Mutating a minibinder against a Saccharibacter floricola nuclease

One tyrosine stood out at this site, lying between two helices of the starting binder and offering both a ring to pack against and a hydroxyl for hydrogen bonds. It belongs to the target, a nuclease from Saccharibacter floricola, or possibly one domain of it.

Target: MQNKPHPLTIIARKYNITMTPHELETILTEIGLSNSALARHVNRSEGNVRQWRKGVSKIPDDVAEWLREYHYFFQKNPPPQRKG

Starting binder, 83 residues: SPSPAAAAFEAERRRPLREMMEVAASPAISQSPEELQRGLERLKELIRRLKAIAEEQVRQGVDPAGSESAVEDAEQLLAELQQ

Folding the sequences together gives this model.
Amino acid sequence: MQNKPHPLTIIARKYNITMTPHELETILTEIGLSNSALARHVNRSEGNVRQWRKGVSKIPDDVAEWLREYHYFFQKNPPPQRKG
Amino acid sequence: SPSPAAAAFEAERRRPLREMMEVAASPAISQSPEELQRGLERLKELIRRLKAIAEEQVRQGVDPAGSESAVEDAEQLLAELQQ
């Protein structure tokens, strides 16, 4: 498996594009991560996640990068759906 | 360090690039042909905005390489989403 970064990760790094609360909310809604689940994955507190979603504190760049890459994988590999 | 004019153009291109990232993050772009087409058209508009920034840099005598690089990276993103 290749460890190529997603084009969005390349753009974010190269042009210094920080993750906004809006982008965070959109990603979390699509992939279905709760505040507690996100906090566990990135080894932070739920309070940190709430502050990020409110725009009170900056979303750490490592968290943003992980979320963008995880979200890209999710979009390319959507969960199976029941027919009907 | 970049001149004040070059720094201003660098800051100016961040907004369309950020908007592109938000369009690409939308779940609708991967689930509906109509929403995919709307997202692709939005990305094309944002690429036009980056090109306009590069053109204005040329008119002002500011090296447009950073904005031209942004256009190339944005076109690569557009191509990736069209697959």

All the complexes here were modeled, so structures and binding outcomes alike are predictions, not measurements.

That tyrosine, target Y15, met L17 on the binder's helix 1 and S69, A70 and D73 on helix 4. Beside it ran a hydrophobic strip of target L8, I11 and I17. Each round mutated the running best, initially the starting binder.

Round 1 combined A65E and D73S on helix 4. A65 had no steady target contact, while D73 formed a salt bridge with target K14 and both hydrogen-bonded to and packed against Y15. The predicted verdict was a badly impaired binder, with no reliable docked position. Serine cannot replace that salt bridge, a plausible cause, although A65E may have contributed.

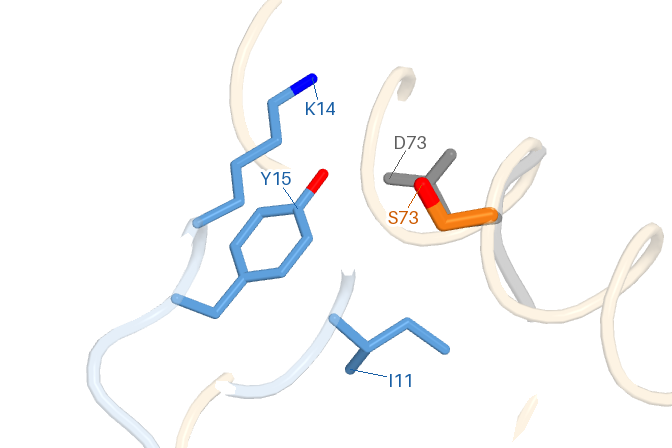
D73S beside target I11, K14 and Y15, with the old side chain gray, the new one orange and target residues blue. Dashes in these pictures mark polar contacts in a single prediction; the discussion ignores those that don't recur across predictions.

Round 2 paired R14Y on helix 1 with P27D on helix 2. R14 had rested against target I17, and P27 against target E30. Against the running best, the variant lost heavily on predicted affinity. The model could not place it with confidence. Aspartate might repel E30, but either mutation could have been responsible.

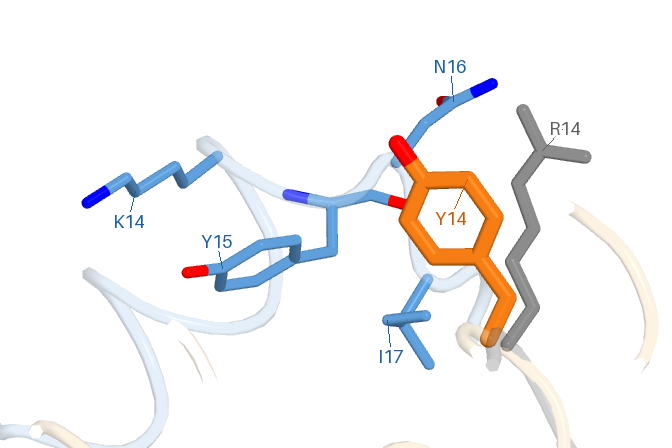
R14Y near target K14, Y15, N16 and I17, with the variant laid onto the earlier design's pose.

Round 3 tried M21W and L77Y. Helix 1's M21 had touched target L8, A12, I17 and R68, and helix 4's L77 had touched target L8 and I11. According to the prediction, the variant bound worse. W21 kept those partners and hydrogen-bonded to the L8 backbone, but Y77 lost I11, and binder S69 and D73 lost contacts with Y15. The two rings may have crowded the strip.

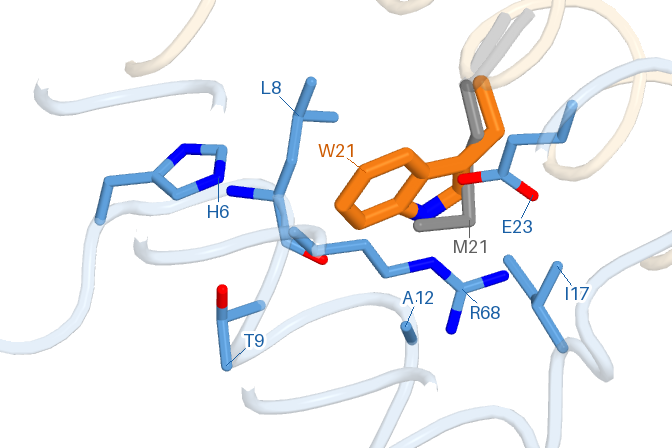
M21W among target L8, A12, I17 and R68.

Round 4 evaluated R18H and L77I. Helix 1's R18 had lain against target I17 and T20, and L77 against target L8 and I11. The result was a looser binder in the model. H18 kept both partners and hydrogen-bonded to the target T18 backbone, whereas I77 lost L8. Leucine's shape may span the strip better, though its effect was not isolated.

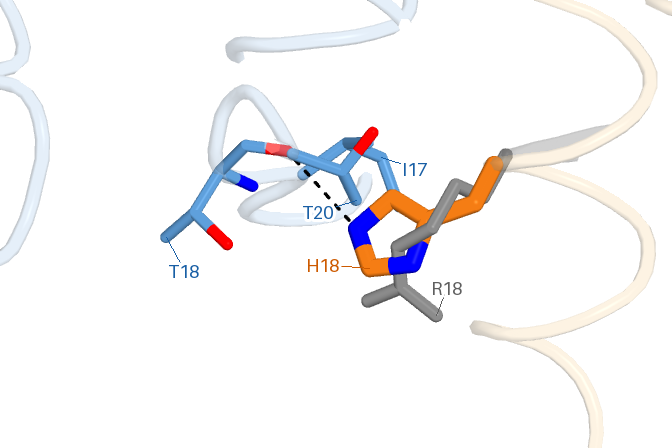
R18H next to target I17, T18 and T20.

Round 5 made I29M on helix 2, where isoleucine only grazed target Q75. The computed verdict was an improved binder, and it became the running best. Methionine also just brushed Q75, but binder A25 now packed against target I27 and binder S30 hydrogen-bonded to target E30. The benefit was probably indirect, with the flexible side chain letting its neighbors settle.

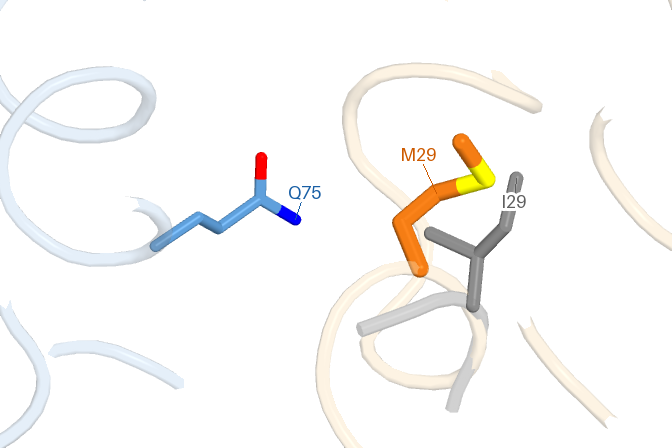
I29M near target Q75.

Round 6 tested E68R, at a helix 4 position with no lasting target contact. The variant roughly tied the running best on predicted affinity and was not kept. Arginine found no partner either, which likely explains why reversing the charge mattered so little.

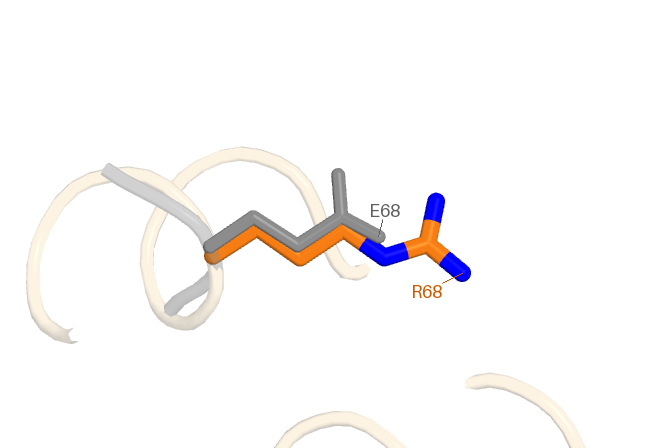
E68R, with no target residue close enough to draw.

Round 7 introduced E80P on helix 4. E80 had packed against target P7 and Y72 and hydrogen-bonded to the latter. The variant was predicted to bind worse than the running best. Proline held neither partner, and the contacts recently gained by binder A25 and S30 disappeared. Lacking a backbone NH, it may also have distorted the helix end.

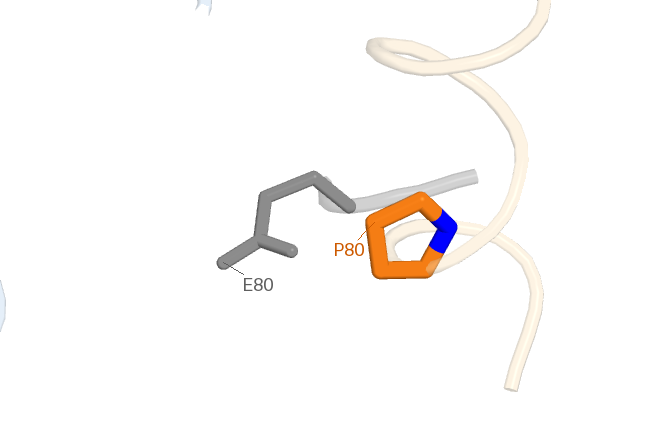
E80P, with the old binder laid onto the new pose and no target residue near enough to draw.

Round 8 brought M21S and P27G. In the running best, M21 touched target L8, I11 and R68, and P27 touched target E30. The modeled binder came out far looser. S21 hydrogen-bonded to target E23, and the G27 backbone to E30, but both positions lost their packing. The new polar contacts apparently could not repay that loss.

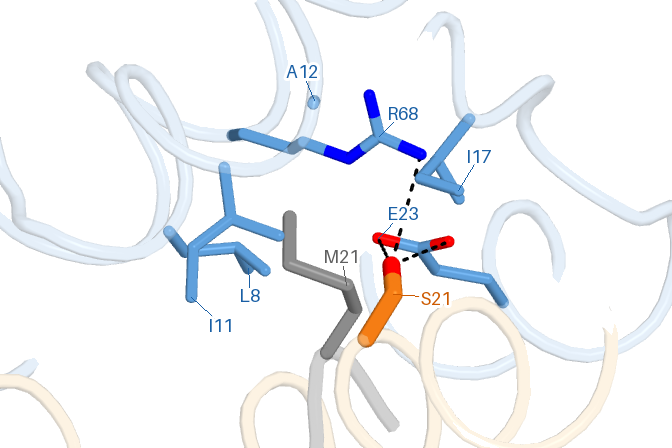
M21S among target L8, I11, E23 and R68.

Round 9 combined R18K and L81E. R18 had packed against target I17 and T20 and by now hydrogen-bonded to target T18, while helix 4's L81 leaned on target Y72. The predicted verdict was an impaired binder. Lysine kept the packing without the hydrogen bonds, and E81 left Y72, which also lost its hydrogen bond to binder E80. Either loss could have mattered.

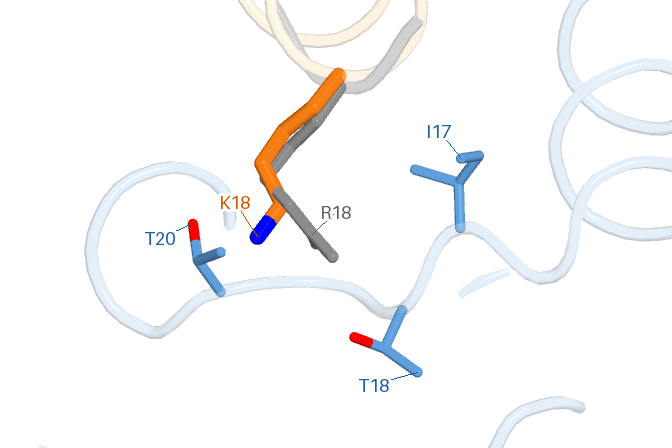
R18K beside target I17, T18 and T20.

Round 10 paired L17H with E80D. Binder L17 had bridged target I11, Y15 and I17, and E80 had reached target P7 and Y72. Against the running best, predicted affinity fell sharply. H17 lost I11, and D80 made no steady contact. Histidine was probably too polar for the strip and aspartate poorly suited to packing, though their shares are unknown.

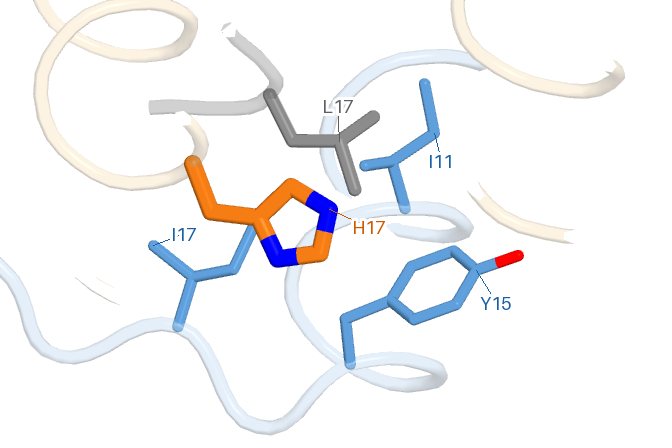
L17H against target I11, Y15 and I17.

Round 11 tried E22L on helix 1 and Q76D on helix 4. E22 had hydrogen-bonded to target T20, and Q76 had skimmed target P7. According to the prediction, the variant bound better, so both mutations were carried forward. L22 packed against target H22 and E23, while D76 remained marginal. Replacing a negative charge near E23 with nonpolar packing could explain the gain, but neither mutation was tested alone.

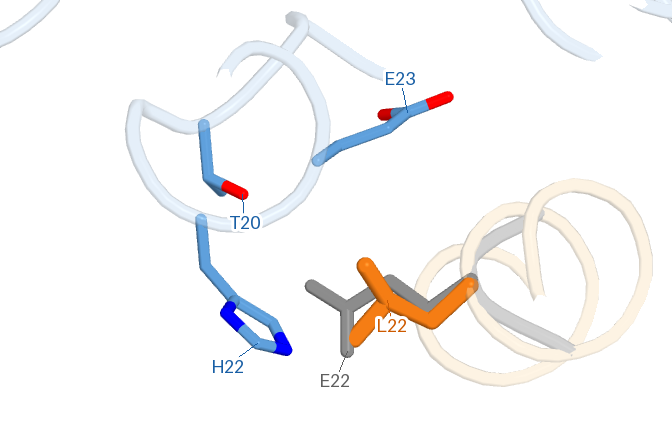
E22L near target T20, H22 and E23.

Round 12 evaluated A70G and the reversion D76Q. A70 had packed against target Y15 and hydrogen-bonded to it through the backbone, while D76 grazed target P7. The result was a much looser binder in the model. G70 kept the hydrogen bond but lost the packing, and Q76 had no steady partner. Glycine removes a methyl group and tends to destabilize helices, making it a reasonable but unproven suspect.

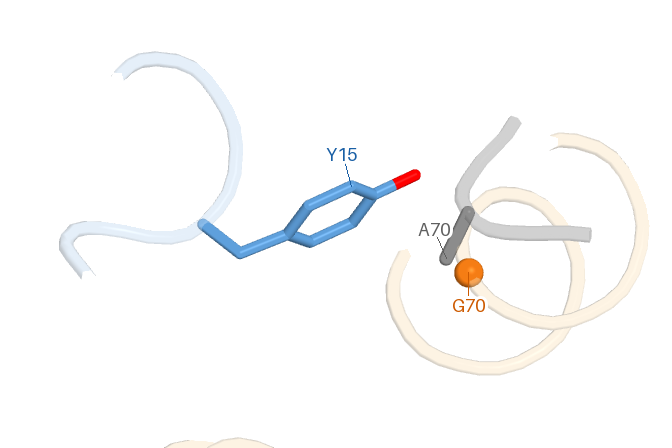
A70G beside target Y15.

Round 13 made R14A alone, where arginine had packed against target I17. The computed verdict was an impaired binder. Alanine scarcely reached I17, suggesting that arginine's long hydrocarbon stem supplied useful packing.

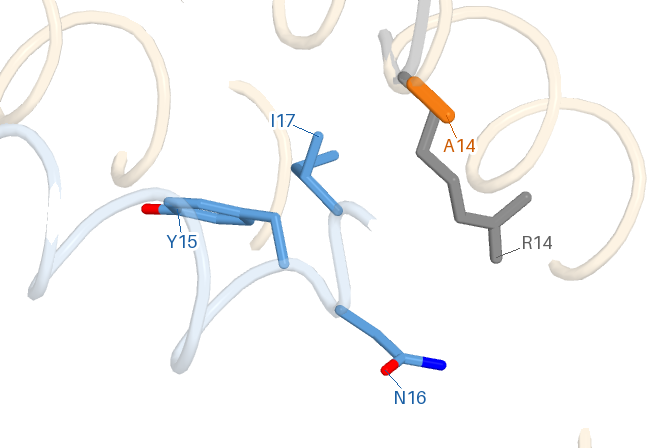
R14A near target Y15, N16 and I17.

Round 14 introduced M21K and L22K. M21 had been touching target L8 and R68, and L22 target H22 and E23. The variant lost to the running best by a wide margin on predicted affinity. The binder shifted, K21 moved to target Y15 and I17, and K22 had no steady partner. Charges where nonpolar side chains had packed likely disfavored the original pose.

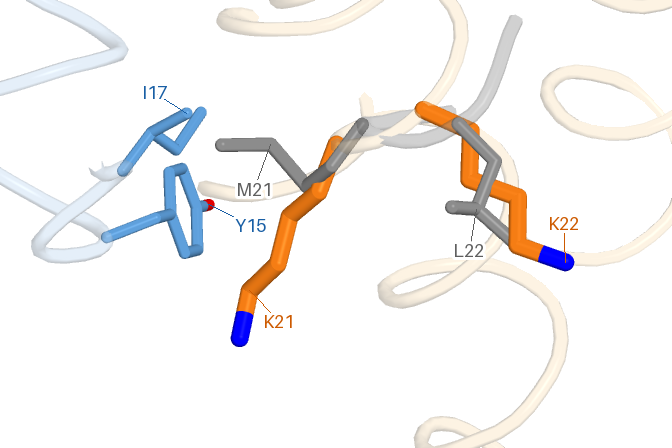
M21K and L22K with target Y15 and I17, the old binder laid onto the new pose.

Round 15 tested R18N and D76S. R18 had packed against target I17 and T20 and hydrogen-bonded to target T18, whereas D76 brushed target P7. The model predicted worse binding than for the running best. N18 only skimmed I17 and T18, and S76 had no lasting contact. Asparagine probably lacked the reach, though D76S may have shared the blame.

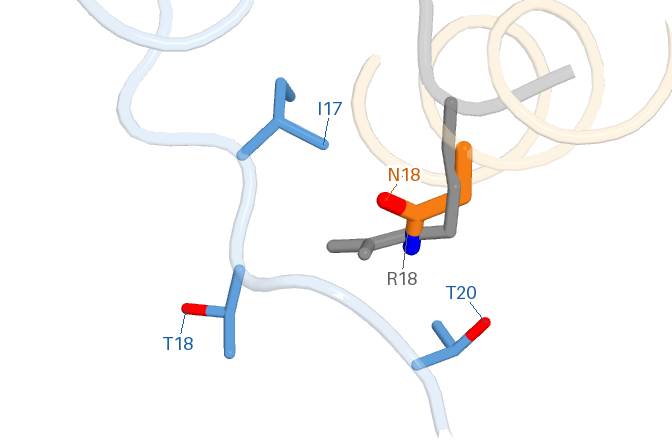
R18N near target I17, T18 and T20.

Round 16 combined S32G and E80V. S32 sat in a loop without steady target contact, while E80 packed against target P7 and Y72 and hydrogen-bonded to Y72. The outcome was a tighter predicted binder, which became the running best. V80 kept both packing partners without the hydrogen bonds, and G32 stayed out of contact. Since proline and aspartate had lost this packing, it seems the important part, although the loop glycine may have helped.

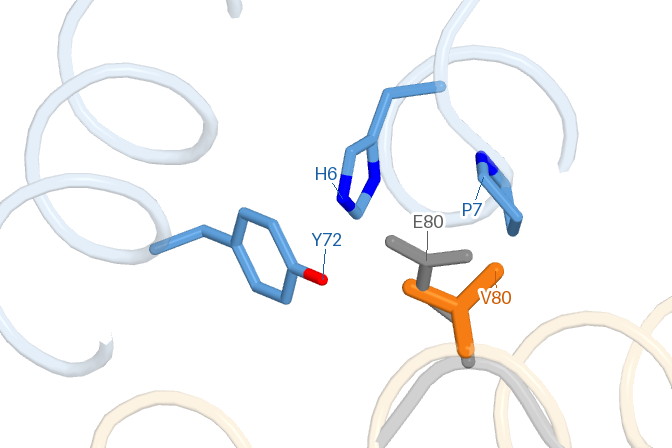
E80V beside target H6, P7 and Y72.

Round 17 paired R14M and L22Y. R14 had rested on target I17, and L22 on target H22 and E23. The predicted verdict was an impaired binder. M14 touched target Y15 and I17, but Y22 lost E23, and binder L17 lost target I11 and I17. The new side chains may have nudged helix 1 out of place.

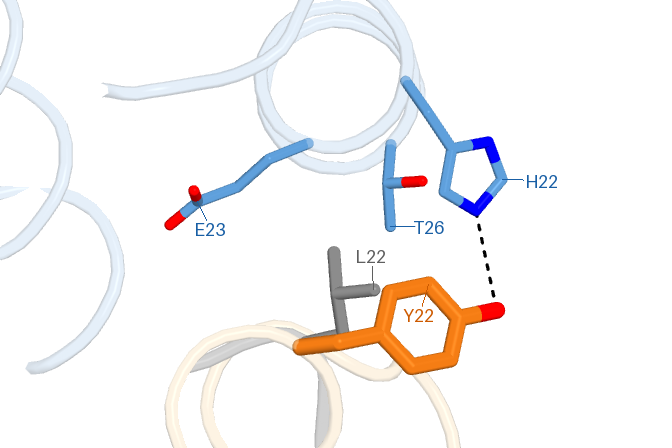
L22Y near target H22, E23 and T26.

The overall best came from round 16 and carried E22L, I29M, S32G, Q76D and E80V. It was predicted to bind far better than the start, with a confidently modeled interface.

Final binder: SPSPAAAAFEAERRRPLREMMLVAASPAMSQGPEELQRGLERLKELIRRLKAIAEEQVRQGVDPAGSESAVEDAEDLLAVLQQ

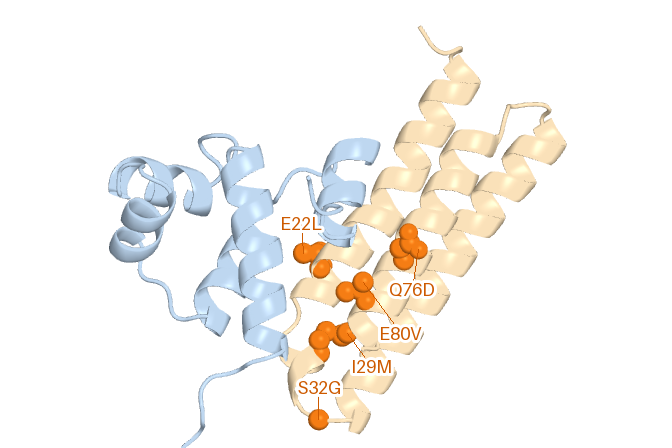
The final complex, with the target pale blue, the binder pale orange and side chains that differ from the start as orange spheres.

The predictions favored flexible or aliphatic nonpolar side chains along the target's L8, I11 and I17 strip, supplied by binder L17, M21 and L77. Around target Y15 and K14, they favored keeping the binder's small A70, hydrogen-bonding S69 and acidic D73. Binder R14 and R18 provided long stems against target I17, and no variant replacing either did as well.

At the edges, the models favored leucine at binder 22 against target H22 and E23, valine at 80 against target P7 and Y72, retention of P27 and L81, and methionine at 29. They argued against large rings or lysines in place of the nonpolar contacts, shortening side chains that pack, and proline at 80. Most of these preferences came from paired mutations, so the pattern is firmer than the case for any one residue.